Fitting a minibinder to an Aeromicrobium phosphatase domain

A protein surface that mixes charged side chains with small nonpolar patches poses a chemical problem. A binder gains by covering the nonpolar groups, but in doing so it strips water from nearby charges, which then need new partners. The target here, a phosphotyrosine protein phosphatase I domain-containing protein from Aeromicrobium, presented such a surface to a minibinder of 68 residues.

Target sequence: MTFRVLTVCTANVCRSPLAEALLRDRLDPGRFVVESAGVRALDGGRTDANVVQRLTRRGIATTDLVPRQLTQSIARQADLILTATRDHRGQVLEVFPAALRRTFTVLEFAALAPRAEGADPTALVRSAAMQRSEGPTEADIDDPIGQSDGFHDAVATQLEDAVTVIAERLNG

Starting binder sequence: MSEDERLKAFLERFAERFPPDTPEAYLIRAAIKLLEEDLSEEAGEAVREMAAGDFRNDPELRRYAARV

Here is the predicted structure of the unmutated complex.
Amino acid sequence: MTFRVLTVCTANVCRSPLAEALLRDRLDPGRFVVESAGVRALDGGRTDANVVQRLTRRGIATTDLVPRQLTQSIARQADLILTATRDHRGQVLEVFPAALRRTFTVLEFAALAPRAEGADPTALVRSAAMQRSEGPTEADIDDPIGQSDGFHDAVATQLEDAVTVIAERLNG
Amino acid sequence: MSEDERLKAFLERFAERFPPDTPEAYLIRAAIKLLEEDLSEEAGEAVREMAAGDFRNDPELRRYAARV
């Protein structure tokens, strides 16, 4: 059975495709499917060139990164939803409130996953949800659109560090 | 008044303490929508998780969550 991870930000051009590609690179492809979406994706949009550059420098393929609008159906199919910010977390829940127990910010889940218990990824996510009080107060990844190369580097590093922790725990 | 109706009324009043476009308000509205969809168990779990997480320093919600 395949475990589905969905990353979410606003336009699905910067933070969520970066997190998607970093997770996909680290997770066992026989066990996990990683996708992304945006709460307000632009029709005909493309992954930001700065994201493509940072992924290419890491040797990570970018050919599967296509912006798309978050829908109730997309949210329902995900076993874990990881958002760039707390506001995005709330916006996912406006689309599909039943996802509440499996929706976290990236930074929140990275903090909770090492403490969580579970024999499989679904049990791990449930355990993490029961321990939200142990999560960080500051759990947002800033939007790098329109910012300097240094800002983009910092966001990519922040996501990479968090995703590495998340992937290690999910793989088991 | 059913337990779900009481919880919803509580959450609607609790929501008034927060500006509508804040993470706190989004979480409360998600719990209300679970009740409106007759997902009572999920709503109860959501309230307990909210009390442990984003609202961990709010005695009003934590007190209510201890009874759910």
């Amino acid at each position: 059975m395949t475990f589905r991870v969905l990353t979410v930000c606003t336009a699905n051009v910067c933070r969520s495709p970066l997190a998607e590609a970093l997770l996909r690179d680290r997770l066992d492809p026989g066990r996990f499917v990683v996708e992304s979406a945006g709460v307000r994706a632009l029709d005909g949009g493309r992954t930001d060139a700065n994201v493509v550059q940072r992924l290419t420098r890491r040797g990570i393929a970018t050919t599967d990164l296509v912006p798309r609008q978050l829908t109730q159906s997309i949210a329902r199919q995900a076993d874990l939803i990881l958002t760039a910010t707390r506001d995005h977390r709330g916006q996912v829940l406006e689309v599909f409130p039943a996802a509440l127990r499996r929706t976290f910010t990236v930074l929140e889940f990275a903090a909770l996953a090492p403490r969580a218990e579970g024999a499989d990824p679904t049990a791990l996510v449930r355990s993490a949800a029961m321990q939200r009080s142990e999560g960080p107060t500051e759990a947002d990844i800033d939007d790098p659109i329109g910012q300097s190369d240094g800002f983009h580097d910092a966001v990519a590093t922040q996501l990479e560090d968090a995703v590495t922790v998340i992937a290690e725990r999910l793989n088991g | 008044m059913s337990e779900d109706e009481r919880l919803k009324a509580f959450l609607e009043r609790f929501a008034e303490r927060f500006p509508p476009d804040t993470p706190e308000a989004y979480l409360i509205r998600a719990a209300i929508k679970l009740l409106e969809e007759d997902l009572s168990e999920e709503a109860g779990e959501a309230v307990r998780e909210m009390a442990a997480g984003d609202f961990r320093n709010d005695p009003e919600l934590r007190r209510y969550a201890a009874r759910v």

Every structure and binding effect described here was predicted by computation, and none was measured.

In the starting model, binder helix 2 lay along the target from Arg86 to Ala98, while helix 3 reached target residues including Leu100, Arg101, Arg132 and Ser133. Each variant was made from the incumbent, meaning the best design so far, and compared with it. All edits were to the binder.

The M50A substitution was predicted to reduce affinity for the target. Binder Met50, in helix 3, had made no steady target contact, yet with alanine there the complex could not be modelled reliably. Methionine may have supported the binder's own fold, but the contacts offered no explanation. The starting design remained the incumbent.

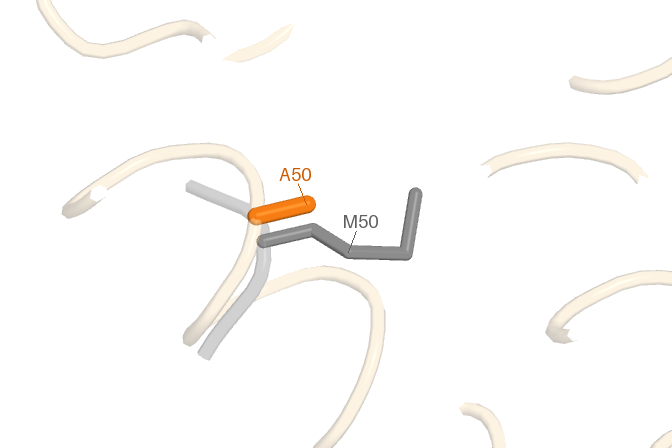
M50A, with the old side chain gray and the new one orange; target residues, blue in close-ups, are too distant to appear here. Each close-up shows one of several predicted models, with close polar atoms joined by dashes; some don't hold up in repeat predictions, and the text doesn't count them.

Under A46F, predicted binding was far better. Binder Ala46, in helix 3, had touched target Leu100, whereas phenylalanine reached both Leu100 and Pro97. The ring probably filled space over this nonpolar patch and shielded it from water. Among other shifts, binder Arg56 gained a hydrogen bond to the backbone of target Ser133. This variant became the incumbent.

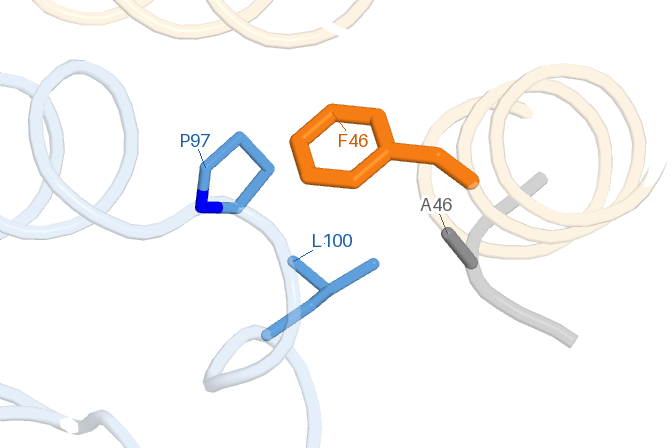
A46F beside target Pro97 and Leu100.

Computed for A30M: much weaker binding. Binder Ala30, in helix 2, had nestled against target Leu93 and Pro97, and methionine left the binder without a dependable placement. The helix probably sat too close to the target to admit a longer side chain, and alanine was retained.

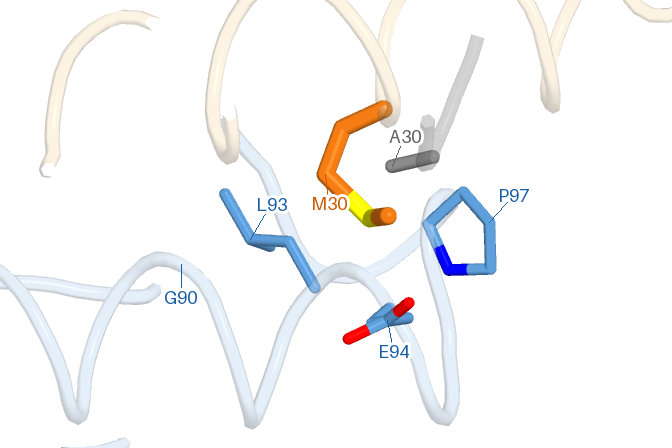
A30M with target Gly90, Leu93, Glu94 and Pro97.

The D21R substitution was predicted to be roughly neutral for affinity. This binder loop position only grazed target Asp87, whether it held aspartate or arginine, which may be why reversing its charge mattered so little. The incumbent stayed as it was.

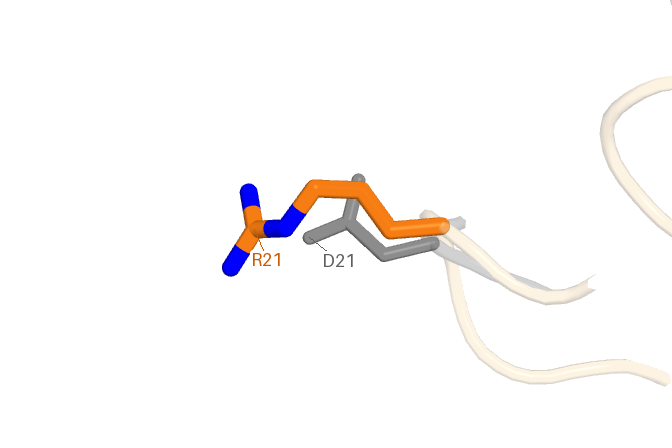
D21R, with no target residue near enough to be drawn.

Under K33R, modelled binding was essentially unaffected. Binder Lys33, in helix 2, had rested on target Pro97, while arginine instead formed hydrogen bonds to the backbone of target Glu94 and Val95. One kind of contact apparently compensated for the other, and the edit was not kept.

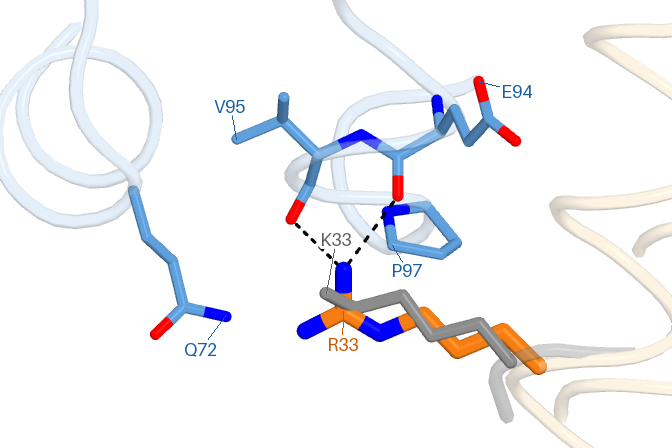
K33R with target Glu94, Val95 and Pro97.

Computed for Y26N: much weaker binding. Binder Tyr26, in helix 2, had covered target Asp87, Gly90 and Gln91 and hydrogen-bonded to Gln91. Asparagine kept only the Gly90 contact. Glycine leaves a hollow on a helix surface, and asparagine was probably too small to span it and reach the polar rim. The edit was dropped.

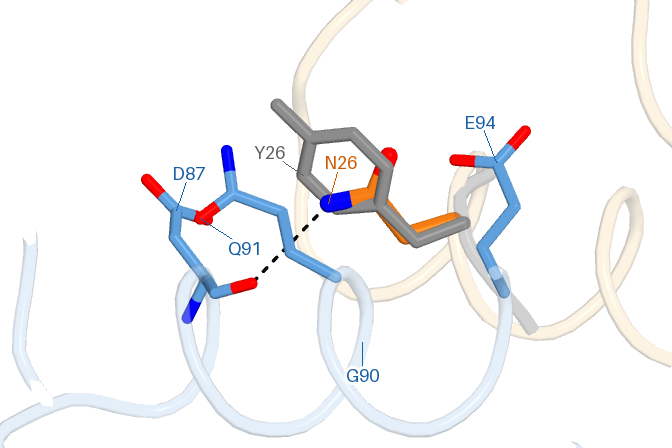
Y26N with target Asp87, Gly90, Gln91 and Glu94.

The A30R substitution greatly reduced predicted affinity. In place of the close fit of binder Ala30 against target Leu93 and Pro97, there was no trustworthy bound arrangement. As with methionine, crowding was the likely cause, perhaps compounded by the cost of burying a charge. The incumbent stood.

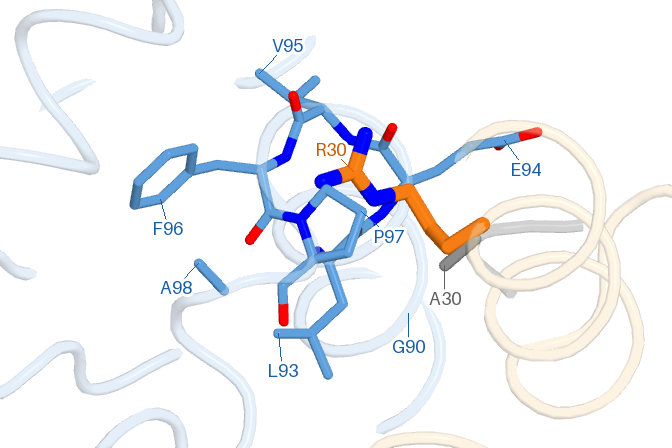
A30R laid onto the incumbent's pose, with target residues including Leu93, Glu94 and Pro97.

Under D21R and Y26H together, predicted binding was better. Binder Arg21 only brushed target Asp87, as aspartate had. Binder His26 kept a ring against target Gly90 and Gln91, and exchanged tyrosine's hydrogen bond to Gln91 for bonds to target Asp87 and Glu94. Since D21R alone had been neutral, the gain most likely came from histidine, whose ring nitrogens suit a site flanked by carboxylates. Both edits passed into the new incumbent.

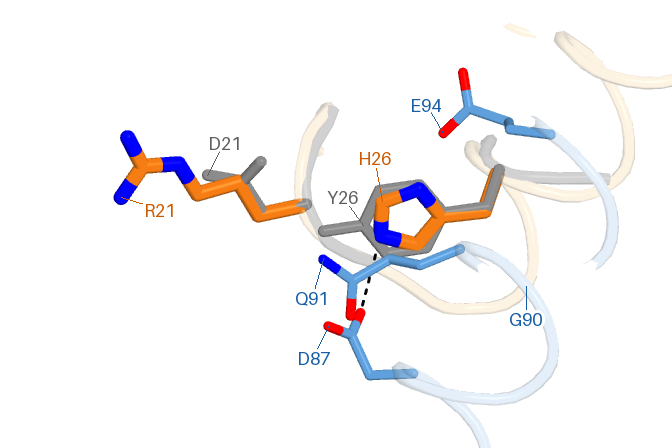
Y26H and D21R, with target Asp87, Gly90, Gln91 and Glu94.

Computed for E49K: much weaker binding. Binder Glu49, in helix 3, had lain against target Leu100 and Arg101 and formed a salt bridge with the arginine. Lysine preserved the packing but brought a positive charge close to Arg101, so attraction presumably became repulsion. Glutamate was retained.

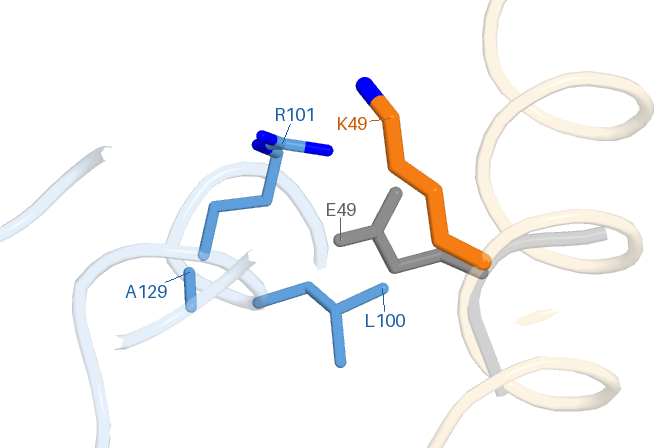
E49K with target Leu100, Arg101 and Ala129.

The A30M and K33F substitutions together were predicted to reduce affinity sharply. In the incumbent, binder Ala30 touched target Leu93 and Pro97, while binder Lys33 touched Pro97 and hydrogen-bonded to the backbone of target Glu94. The variant could not be placed with confidence and was discarded. A30M alone had done similar damage, so little could be learned about phenylalanine at position 33.

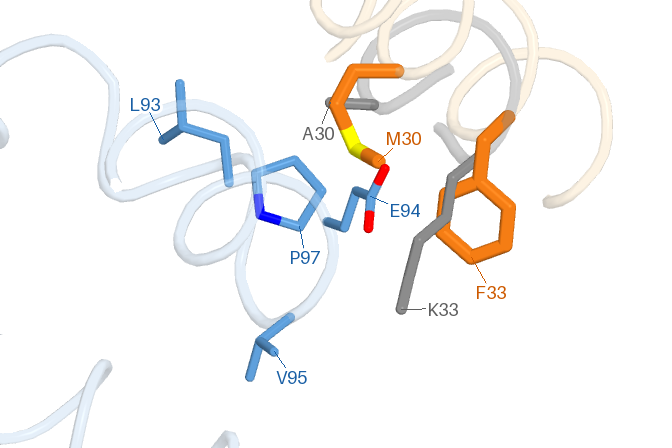
A30M and K33F with target Leu93, Glu94, Val95 and Pro97.

Under T22N and H26Y, modelled binding was far worse. Binder loop residue 22 hardly met target Asp87 before or after. The restored binder Tyr26 lay against target Asp87, Gly90 and Gln91 but lacked histidine's hydrogen bonds, and binder Leu27 came away from target Leu93. This agreed with a preference for histidine, although an effect of T22N on the loop could not be excluded. Neither edit was kept.

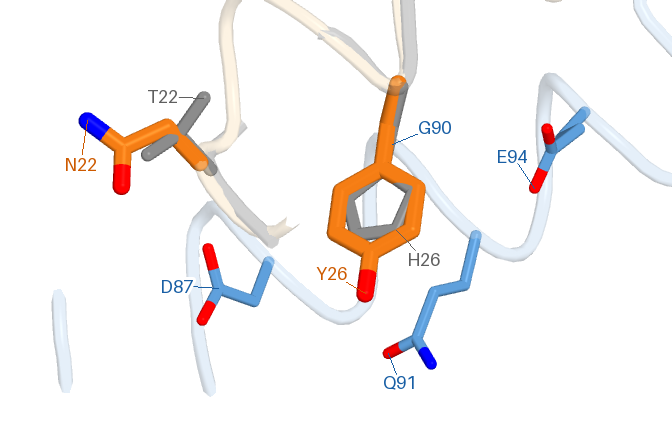
H26Y and T22N with target Asp87, Gly90, Gln91 and Glu94.

Computed for H26R with R56K: weaker binding. Binder Arg26 replaced histidine's hydrogen bonds with salt bridges to target Asp87 and Glu94, while binder Arg29 lost its packing against Glu94. In the loop after helix 3, binder Lys56 kept arginine's contacts with target Ser133 but lost the bond to the backbone of target Gly135. Either edit could have been responsible, and new salt bridges evidently did not guarantee a gain. The incumbent was unchanged.

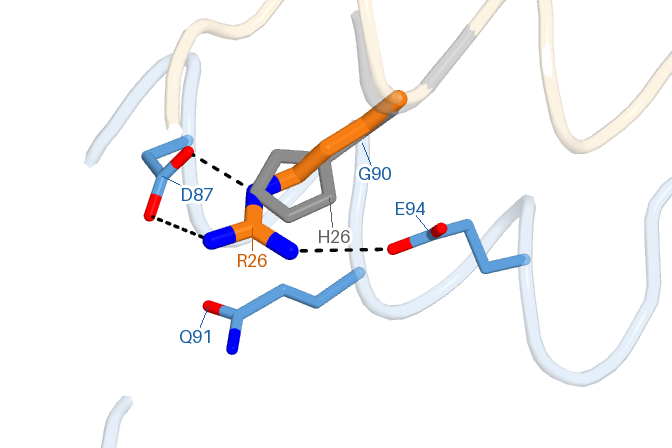
H26R with target Asp87, Gly90, Gln91 and Glu94.

The H26D substitution greatly reduced predicted affinity. Aspartate lost histidine's hydrogen bonds to target Asp87 and Glu94, packed only against target Gly90, and set a negative charge near Glu94. It probably shared asparagine's lack of reach, with repulsion added, and it was not adopted.

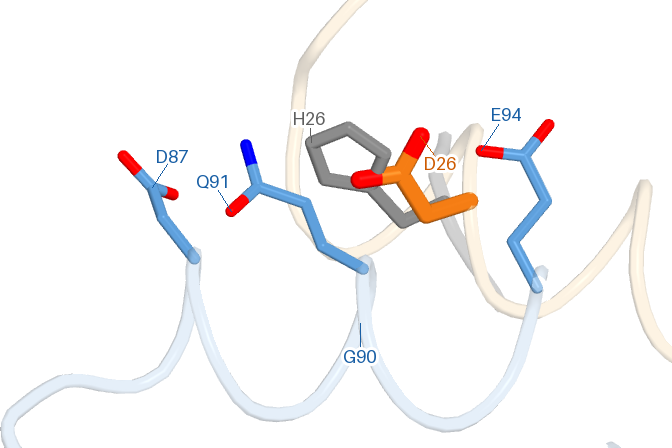
H26D with target Asp87, Gly90, Gln91 and Glu94.

Under G53Y, predicted binding was worse. Binder Gly53, in helix 3, had scarcely reached target Arg132 and Ser133, and tyrosine made contact with both. However, binder Arg56 lost its packing against Ser133 and its hydrogen bonds to the backbone of target Ser133 and Gly135. The ring seemed to displace a more useful neighbour, and glycine stayed.

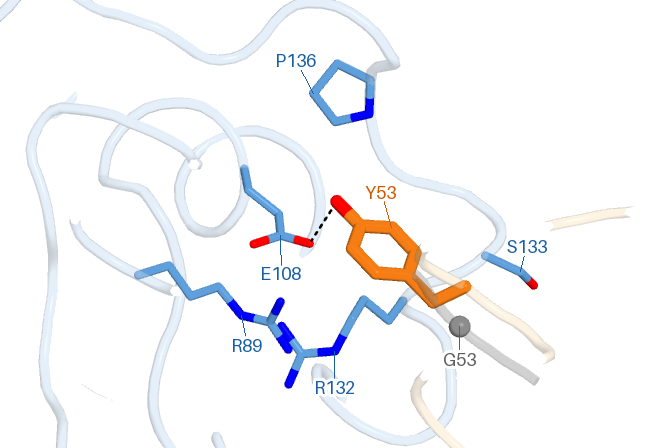
G53Y with target residues including Arg132, Ser133 and Pro136.

Computed for E49W: much weaker binding. Tryptophan spread over target Leu93, Leu100 and Arg132, but gave up glutamate's packing and salt bridge with target Arg101. The larger nonpolar surface apparently could not replace that charge pair, and the edit was set aside.

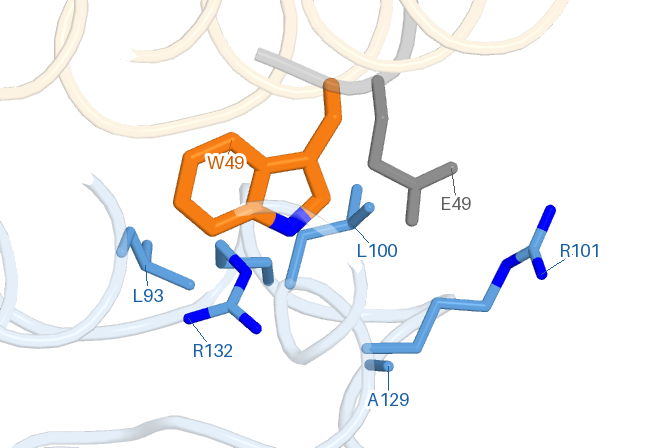
E49W with target Leu93, Leu100, Arg101 and Arg132.

The K33Q and R56P substitutions together were about neutral for predicted affinity. Binder Gln33 kept the bond to the backbone of target Glu94 but no longer touched target Pro97. Binder Pro56 still leaned on target Ser133, without arginine's hydrogen bonds. Unless the edits offset each other, those bonds were dispensable, so their loss alone may not explain the G53Y result. The incumbent remained.

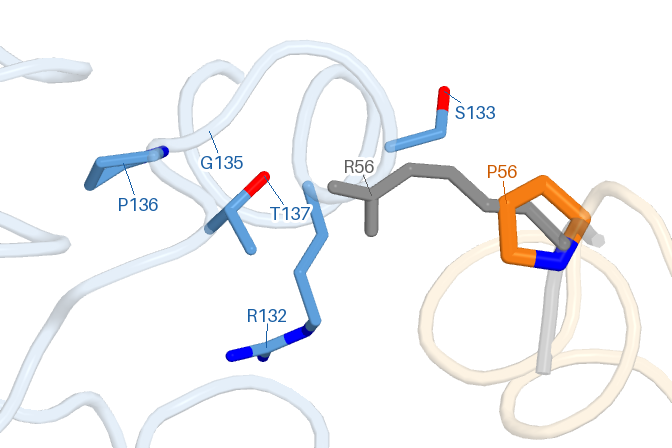
R56P with target residues including Ser133, Gly135 and Pro136.

Under R29Y and D54Q, computed binding was far worse. Binder Arg29, in helix 2, had formed a salt bridge with target Glu94, and binder Asp54, in helix 3, another with target Arg89. With both charges removed, no reliable complex emerged. One or both pairs probably helped position the binder, but their contributions could not be separated. Neither edit went forward.

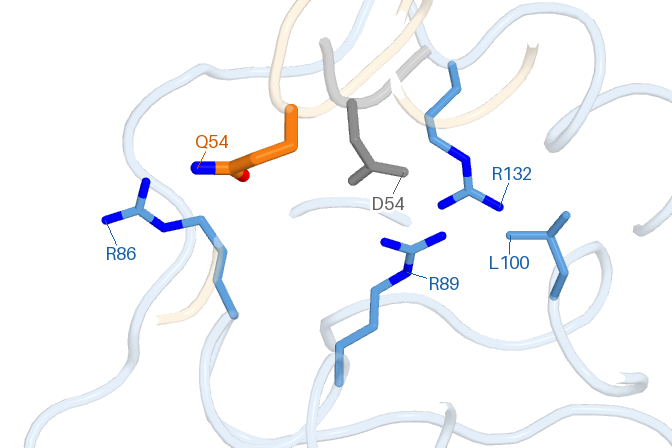
D54Q with target Arg86, Arg89, Leu100 and Arg132.

Computed for A30I: much weaker binding. Isoleucine kept alanine's contacts with target Leu93 and Pro97 and added target Glu94. Along the same helix, however, binder Pro23 left target Asp87, binder His26 lost its hydrogen bond to that aspartate, and binder Leu27 left Leu93. The branched side chain probably wedged the helix away from the target. Alanine was again retained.

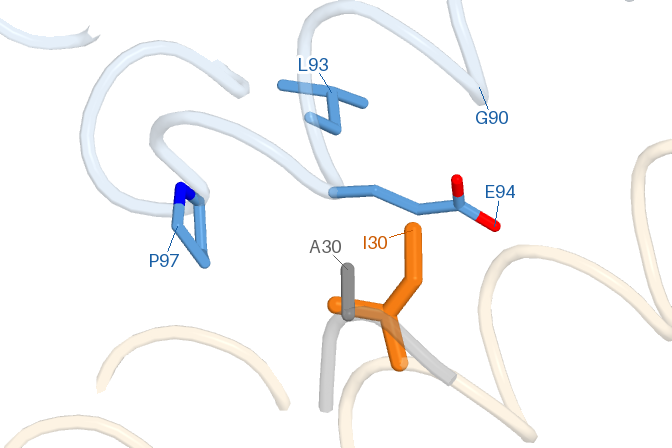
A30I with target Gly90, Leu93, Glu94 and Pro97.

The E49Q substitution was predicted to reduce affinity. Glutamine, similar to glutamate in shape but uncharged, stayed against target Leu100 and hydrogen-bonded to target Arg132, but lost the contacts with target Arg101. The penalty was milder than with lysine or tryptophan, suggesting that shape helped while the negative charge still mattered. The edit was not kept.

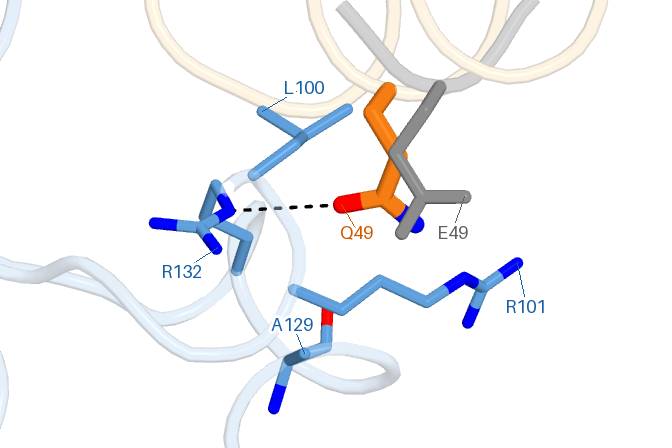
E49Q with target Leu100, Arg101, Ala129 and Arg132.

The best design overall carried D21R, Y26H and A46F. It was predicted to bind far better than the starting design, and its interface was modelled with confidence.

Final binder sequence: MSEDERLKAFLERFAERFPPRTPEAHLIRAAIKLLEEDLSEEAGEFVREMAAGDFRNDPELRRYAARV

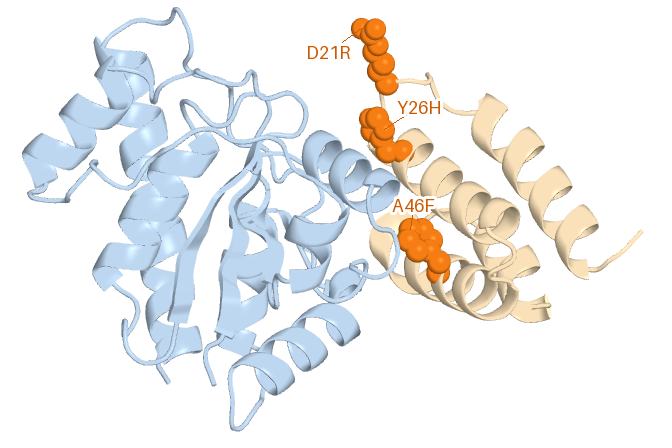
The whole final complex, with the target pale blue, the binder pale orange, and the side chains from D21R, Y26H and A46F as orange spheres.

The predictions favored a binder that covered the target's nonpolar patch with side chains sized to the available space. Binder position 46 benefited from phenylalanine over target Pro97 and Leu100, whereas position 30 did best with alanine against target Leu93 and Pro97. On the polar flanks, they favored histidine at binder position 26, lying over target Gly90 and bonding to Asp87 and Glu94, and glutamate at position 49, paired with target Arg101. They also supported keeping the salt bridges of binder Arg29 and Asp54, though these were tested only together, and keeping binder Met50 despite its lack of steady target contact.

Binder positions 21, 33 and 56 appeared to tolerate some change. The predictions argued against bulk at position 30, a short or acidic side chain at 26, loss of the negative charge at 49, and a large ring at 53.